Tuning a minibinder against a YceI-like protein

The target is a lipid/polyisoprenoid-binding YceI-like domain-containing protein from Actinomycetes, possibly a single domain of it.

Target sequence: MSVFGDWDVTIKTPIGSLAVSYTFRQTVDGAAGTATYKGETVALQDISIDGDRATWRQSVTKPMRLHLAFDVHVDGDTLSGHSRAGRLPRSAVTGTRRTRP

Starting minibinder, 93 residues: DLAERIYAAFRKLADRNPDSLEALREPLRRLEEEVDDSGLAEFLRSVIEMLKNGEDPREVLADASSYLALSFMANPGDPRARELVDALERLAQ

Predicted structure:
Amino acid sequence: MSVFGDWDVTIKTPIGSLAVSYTFRQTVDGAAGTATYKGETVALQDISIDGDRATWRQSVTKPMRLHLAFDVHVDGDTLSGHSRAGRLPRSAVTGTRRTRP
Amino acid sequence: DLAERIYAAFRKLADRNPDSLEALREPLRRLEEEVDDSGLAEFLRSVIEMLKNGEDPREVLADASSYLALSFMANPGDPRARELVDALERLAQ
């Protein structure tokens, strides 16, 4: 199963976690995606998909500017991997594929 | 706004001396004794180790402050945030 589709993702942080909604869509040039957090949506950058593996970058501007890099593997309806903010230690990332009602 | 206060305090420390972060050790030890969750303490300890290993203090502290600010924004009302902010501001003065 590929990363394309919709995902409910949890990113572990130093104090608790973030719950973020992701979309990945196939395009003529490869892939496009978004991340939505508390109603705000940003486009994902530099999406690379190699079989079950996906990597991308995204920039957060609130509360402060931060550049995140993600590296995950898809296993059916789950994804797992890590994110990295700059040179800091990696954070665990897990997700489940969002099913339609 | 706690997130802006955290960022400002870390930026002041990044402009000075990385050894300033050693003063966070005792407040972090006390926090660890009072809470079940050691994730914040482990994160800050990792930041301190990066500085001791020769990482660029300004880059490390800037990224750390932004990530902590995001984490506190995602988990508003966590009492650990206020303790950390107070300690950081004291050190930044």

The site spans four stretches of the target's strands and loops: T13 to L18, Y37 and K38, most of V60 to L66, and most of A85 to S91. Every structure and effect here is computed by a model, and none is confirmed by experiment. Each variant is made from and compared with the template, meaning the best design so far. Replacements are always in the binder.

Q: Binder M50 rests against target R87 and L88, L68 against target P14, and L70 against target L18. Is a variant with M50I, L68V and L70M predicted to gain or lose affinity?

A: It is predicted to lose affinity, so the template stays. No reliable binding pose emerges. All three positions remain hydrophobic, which suggests that shape matters too.

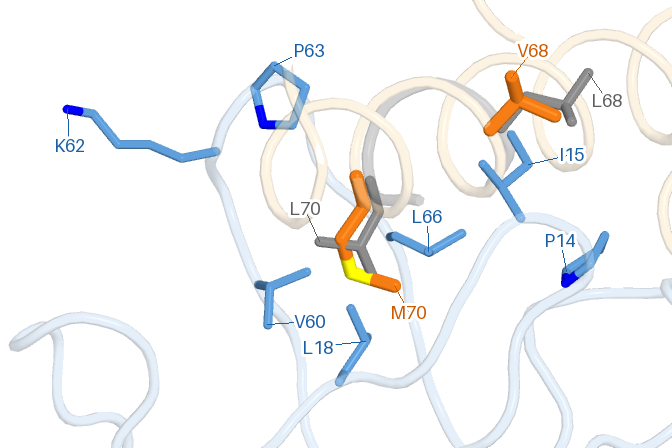
L70M and L68V are shown near target P14, I15, L18 and P63, with old side chains gray, new ones orange and target residues blue. Dashes in these pictures mark polar contacts in a single prediction; the text goes by what most predictions agree on, which may be fewer bonds.

Q: Binder E4 has no stable contact, A69 grazes target P63 and M64, and N75 hydrogen-bonds to the backbone of target I15. Is a variant with E4W, A69D and N75H worth synthesizing for tighter binding?

A: No, it is predicted to bind worse and is dropped. Its pose is uncertain, but a charge beside nonpolar residues or a disturbed hydrogen bond could be responsible.

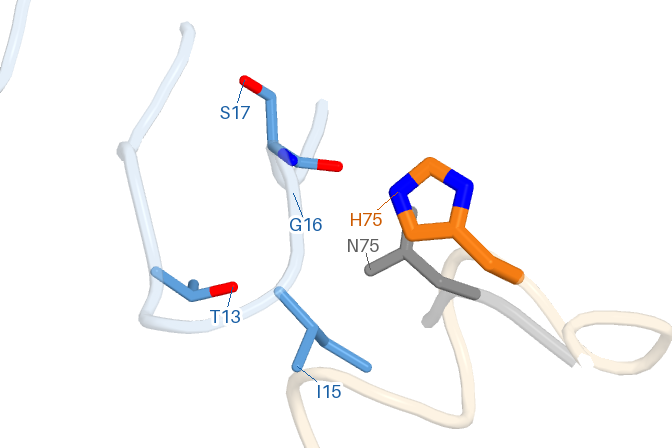
N75H is shown with target T13, I15, G16 and S17.

Q: On helix 4, D63 touches target L88 and L70 touches target L18. S66 meets target M64 and L66 and hydrogen-bonds to the backbone of target R65. How would binding shift with D63S, S66F and L70R?

A: It is expected to weaken greatly, and the template stands. The binder cannot be placed reliably. Phenylalanine may crowd position 66, while arginine brings charge to a hydrophobic patch.

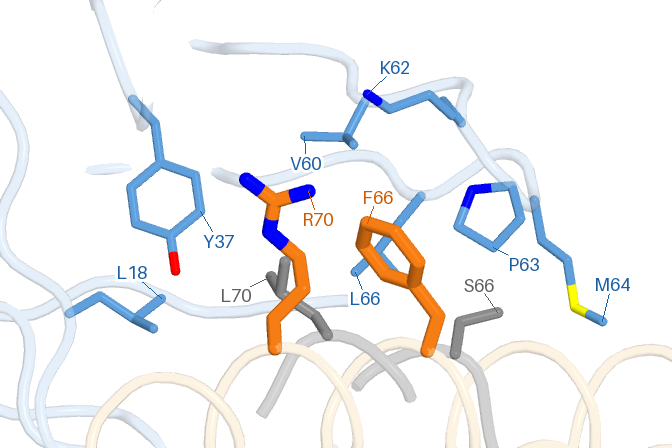
S66F and L70R appear among target L18, Y37, P63, M64 and L66.

Q: Binder Y67 lies against target P14, L66, A85 and L88, hydrogen-bonding to target S91 and the K12 backbone. D78 touches target I15. Is Y67H with D78F affinity-enhancing, affinity-reducing or neutral?

A: Strongly affinity-reducing in the prediction, so neither is kept. No dependable pose is available, though the smaller, more polar histidine plausibly fills the nonpolar pocket poorly.

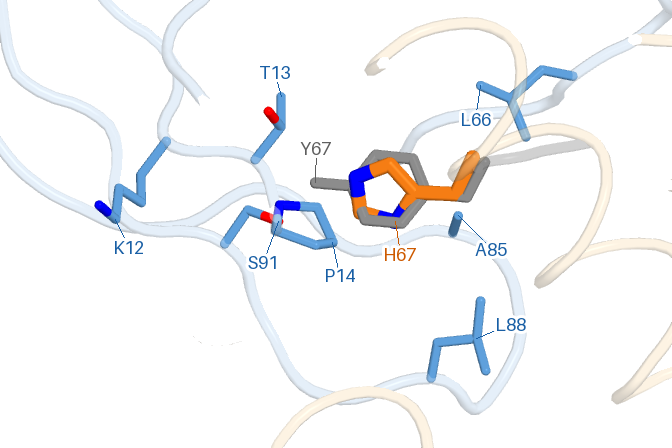
Y67H is shown with target K12, P14, L66, A85, L88 and S91.

Q: Y7, on helix 1, touches target M64, and L70 touches target L18. Are Y7T and L70F together predicted to raise or lower affinity?

A: They are predicted to lower it and are discarded. With the pose unresolved, one can only infer that threonine may be too short or the new ring too bulky.

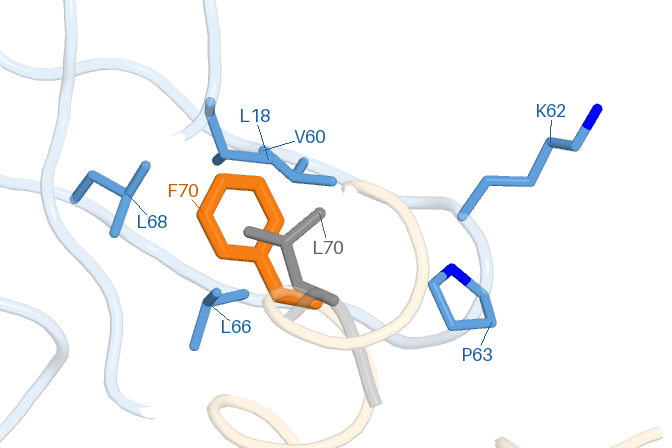
L70F appears beside target L18, V60, P63 and L66.

Q: Binder M50 meets target R87 and L88, A64 brushes target L88, and S71 hydrogen-bonds to target T13 and the I15 backbone. Is a variant with M50Y, A64W and S71L worth making?

A: No, it is expected to bind worse, leaving the template unchanged. Its placement is uncertain. All three side chains grow, which may hold the helices off the target.

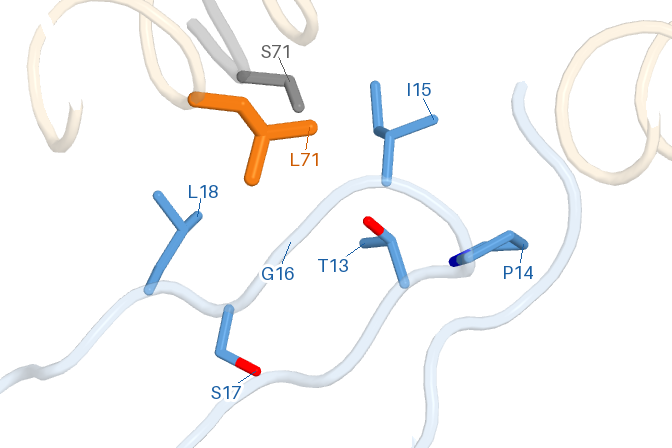
S71L is shown along target residues T13 to L18.

Q: Binder A3 touches target P63, L40 touches target P14 and I15, and S66 contacts target M64, L66 and the R65 backbone. How would binding respond to A3V, L40F and S66I?

A: It is predicted to weaken, so these are set aside. There is no trustworthy pose to inspect, but added bulk at existing contacts is again a possible cause.

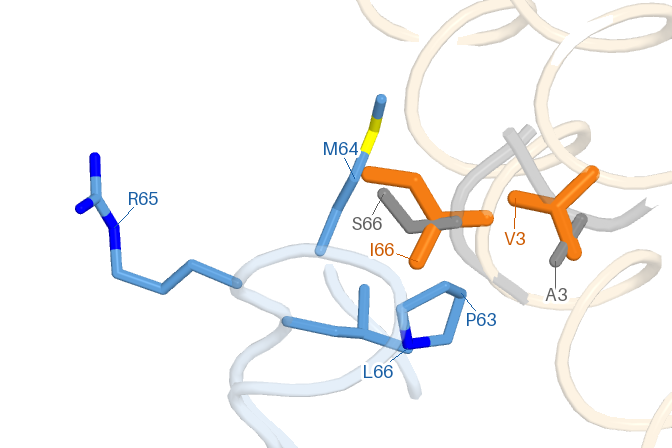
S66I and A3V appear with target P63, M64, R65 and L66.

Q: Binder S66 lies along target M64 to L66, L70 against target L18, and D78 against target I15. How should the combination of S66Q, L70Y and D78M be categorised?

A: As sharply affinity-reducing in the model, and the starting design remains the template. No clear pose forms. Larger side chains with polar tips may fit poorly at 66 and 70.

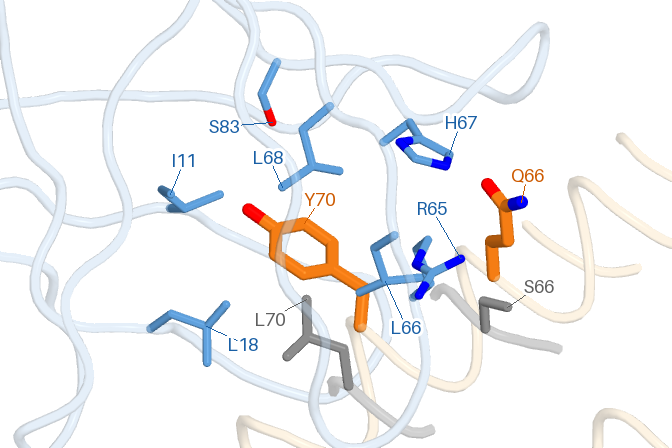
L70Y and S66Q are shown near target I11, L18, R65 and L66.

Q: Binder L40 contacts target P14 and I15, and M73 contacts target Y37 and P63. Y67 occupies its nonpolar pocket, hydrogen-bonded to target S91 and the K12 backbone. Is a variant with L40V, Y67F and M73E expected to gain or lose affinity?

A: It is expected to gain affinity and becomes the template. F67 gives up both hydrogen bonds but keeps the packing and adds target T13. V40 retains its contacts, while E73 trades packing against target Y37 for a backbone hydrogen bond with target K38. Binder N75 also bonds to the target S17 backbone. The pocket may prefer a plain ring, although no single replacement can take the credit.

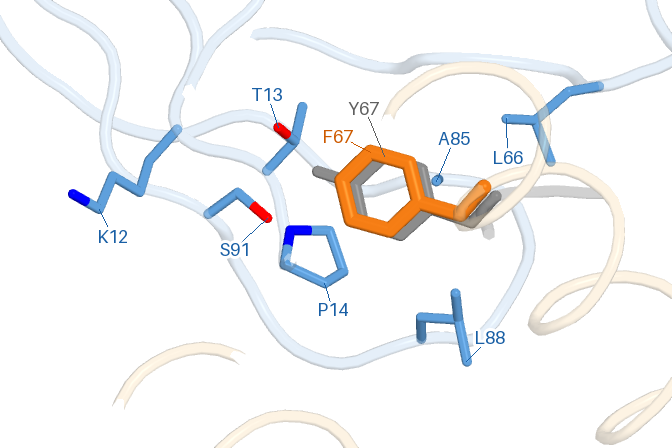
Y67F is shown with target T13, P14, L66, A85, L88 and S91.

Q: Binder M50 now covers target R87 to P89, and F72 touches target I15. D63 touches target L88 and S66 touches target L66, and they hydrogen-bond to the target backbone at R87 and R65 respectively. Is a variant with M50L, D63E, S66A and F72M worth synthesizing?

A: Yes, it is predicted to bind more tightly, and all four carry forward. E63 keeps its contacts and also reaches target G86. A66 loses the hydrogen bond but nestles against target M64 and L66. L50 stays on target R87 and L88, and M72 on target I15. A longer acid at 63 and a small nonpolar group at 66 may fit these surfaces better.

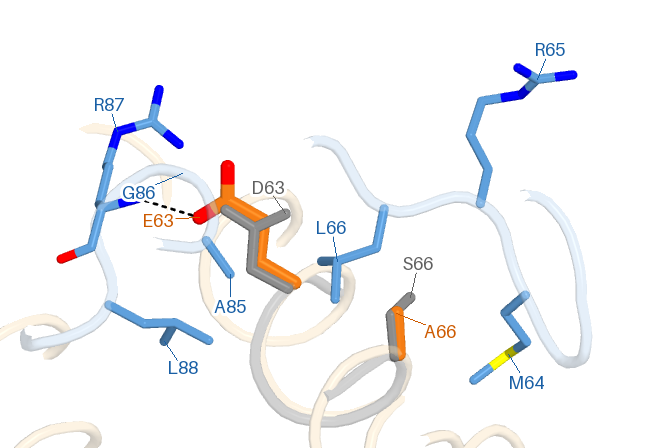
D63E and S66A appear with target M64 to L66 and A85 to L88.

Q: Binder V60 grazes target R87, F67 contacts target T13, P14, L66 and L88, and S71 hydrogen-bonds to target T13 and the I15 backbone. How would binding shift with V60F, F67Y and S71T?

A: It is predicted to weaken a great deal, so the template holds. Y67 regains the bond to target S91 but leaves target P14, and T71 loses both hydrogen bonds. F60 reaches target L88, while E63 loses that contact and its bond to target R87. The extra bulk may unseat helix 4.

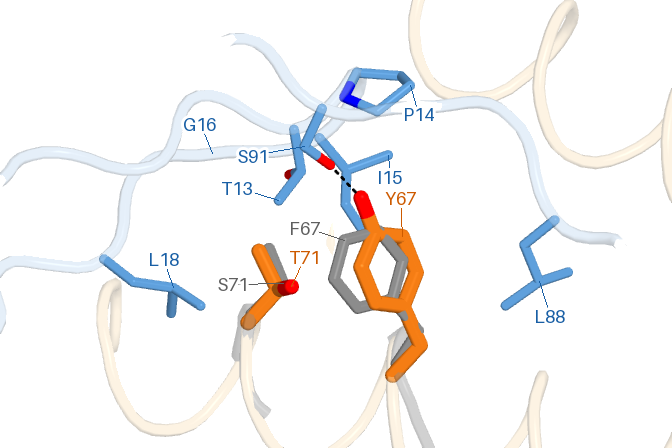
F67Y and S71T are shown near target T13, P14, I15, L88 and S91.

Q: Binder Y7 touches target M64, and A74 touches target L18. Does Y7V with A74V enhance predicted affinity, reduce it or leave it alone?

A: It greatly reduces predicted affinity and is dropped. V7 still meets target M64 and V74 adds target S17, but binder N75 and R80 lose their packing against target G16 and I15 respectively. Valine at 74 may wedge that loop away.

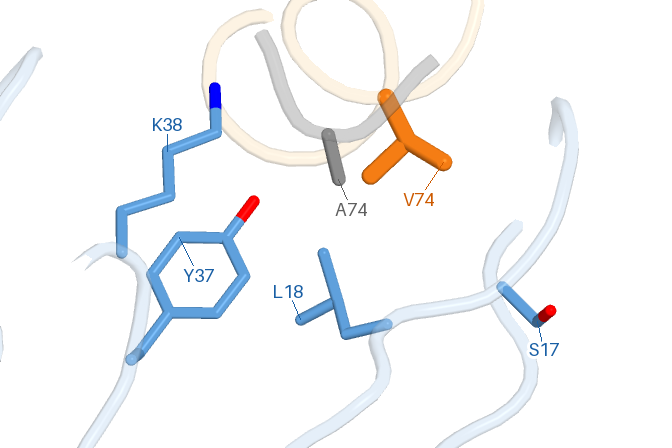
A74V appears with target S17, L18, Y37 and K38.

Q: Binder A62 makes no lasting contact, while S71 hydrogen-bonds to target T13 and the I15 backbone. Is a variant with A62R and S71A predicted to gain or lose affinity?

A: It is predicted to gain, and it is the new template. R62 hydrogen-bonds to the backbone of target R65 despite their like charges. A71 loses both bonds but still touches target T13. Binder L70 reaches target V60, while Y7 leaves target M64. The new bond, a closer fit around alanine, or both could explain the gain.

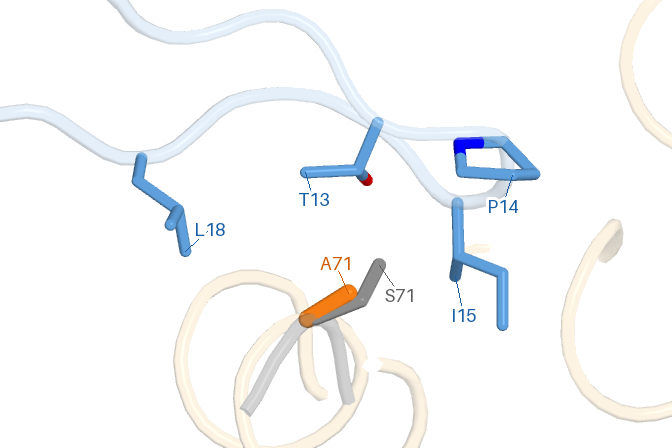
S71A is shown with target T13, P14, I15 and L18.

Q: Binder G39 skims target P14, L50 rests on target R87 and L88, and A64 skims target L88. Is a variant with G39K, L50M and A64V worth making for tighter binding?

A: No, it is predicted to bind far worse and is discarded. The three positions keep much the same contacts. Elsewhere a few contacts form, while L70 loses target V60, and M72 and N75 stop packing against target I15. These shifts do not clearly explain so large a drop.

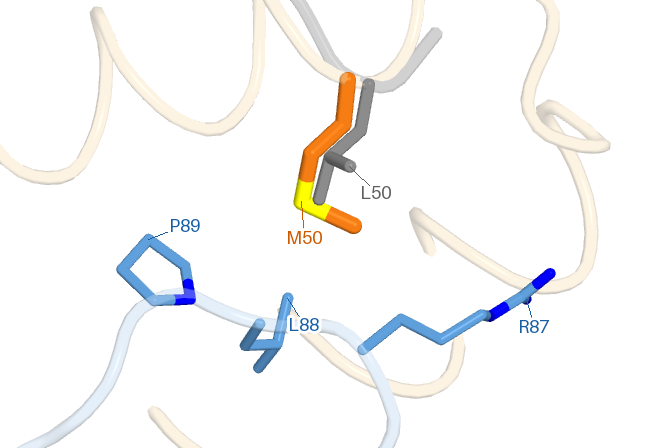
L50M appears beside target R87, L88 and P89.

Q: Neither I6 nor Y7 now touches the target consistently, and A64 only brushes target L88. How would binding change with I6F, Y7M and A64V?

A: It is predicted to strengthen, and all three join the template. M7 lies against target P63 and M64, where a flexible nonpolar chain plausibly fits well. F6 stays off the interface, V64 remains marginal, and R80 gains a bond to the target P14 backbone. A64V also appears in the previous variant, so it does not decide the outcome alone.

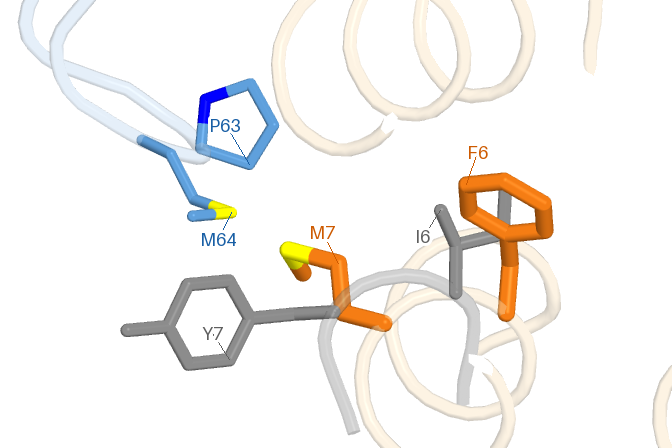
Y7M and I6F are shown with target P63 and M64, the old binder overlaid on the new pose.

Q: Binder N17, in a loop, and E26 and E34, on helix 2, have no regular target contact. How should N17Y, E26R and E34R together be categorised?

A: As affinity-enhancing in the model, so they are kept. The contacts do not explain this: none of the new residues engages the target, and R80 loses its bond to target P14.

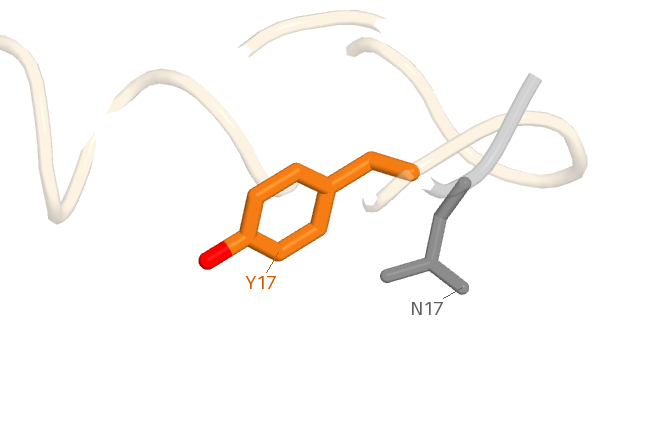
N17Y is shown, with no target residue near enough to draw.

Q: Binder S46 rests on target P89, D56 grazes target R87, and S65 grazes target M64. Are S46G, D56P and S65A expected to raise or lower affinity?

A: They are expected to lower it, and the template stays. P56 now contacts target R87 and A65 changes little, but G46 hardly reaches target P89. Glycine may also destabilize helix 3.

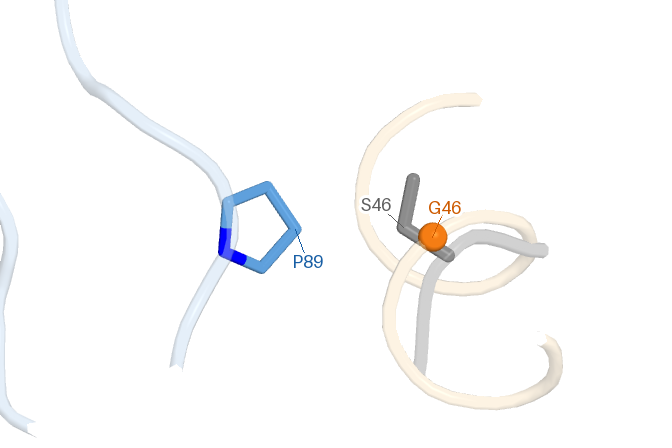
S46G appears beside target P89.

Q: Binder E33 has no stable contact, and S65 lightly touches target M64. Is a variant with E33D and S65A worth synthesizing?

A: No, it is expected to bind worse and is not kept. A65 makes firmer contact with target M64, so the contacts offer no explanation. Aspartate's lower tendency to form helices might contribute.

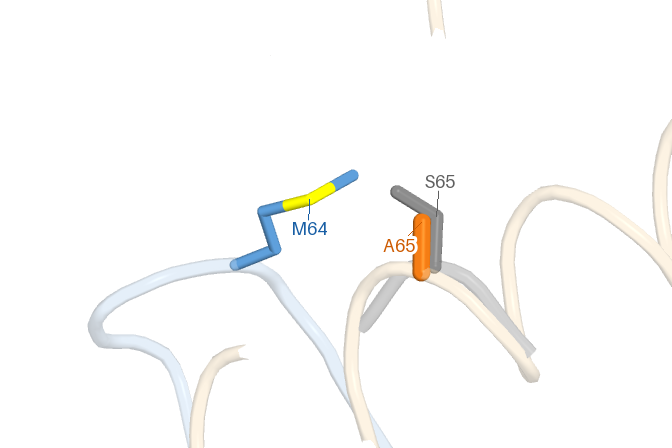
S65A is shown beside target M64.

The best design is the template left after N17Y, E26R and E34R, and it is predicted to bind far better than the start. It also carries I6F, Y7M, L40V, M50L, A62R, D63E, A64V, S66A, Y67F, S71A, F72M and M73E.

Final sequence: DLAERFMAAFRKLADRYPDSLEALRRPLRRLEERVDDSGVAEFLRSVIELLKNGEDPREVLREVSAFLALAMEANPGDPRARELVDALERLAQ

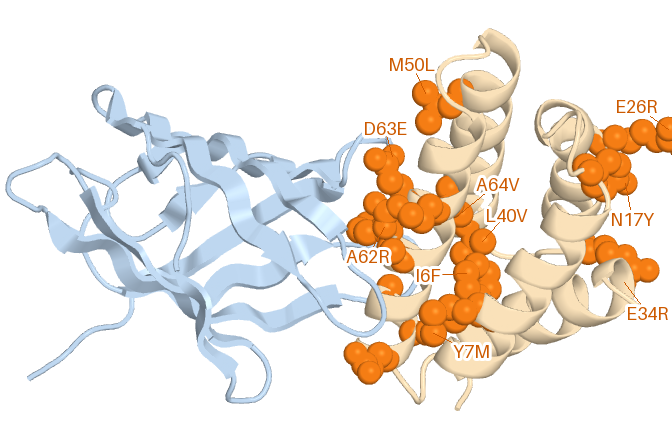
The final complex is shown with the target pale blue, the binder pale orange and side chains that differ from the start as orange spheres.

The predictions favor a close, mostly nonpolar fit along binder helix 4, though each preference is inferred from replacements made in groups. At its center are phenylalanine at 67, against target T13, P14, L66, A85 and L88, and leucine at 70, against target L18, Y37, V60 and P63. Alanine is favored around them at 66, 71 and 74. Further hydrophobic contacts come from M7 on target P63 and M64, V40 and F43 on target P14, L50 on target L88, and M72 on target I15.

The favored polar contacts mostly involve backbone atoms: R62 with target R65, E63 with target R87, E73 with target K38, and N75 with target I15 and S17. Binder E55 and E63 also form salt bridges with target R87. The predictions argue against larger side chains at 66, 71 and 74, histidine or tyrosine at 67, and methionine, arginine or an aromatic ring at 70.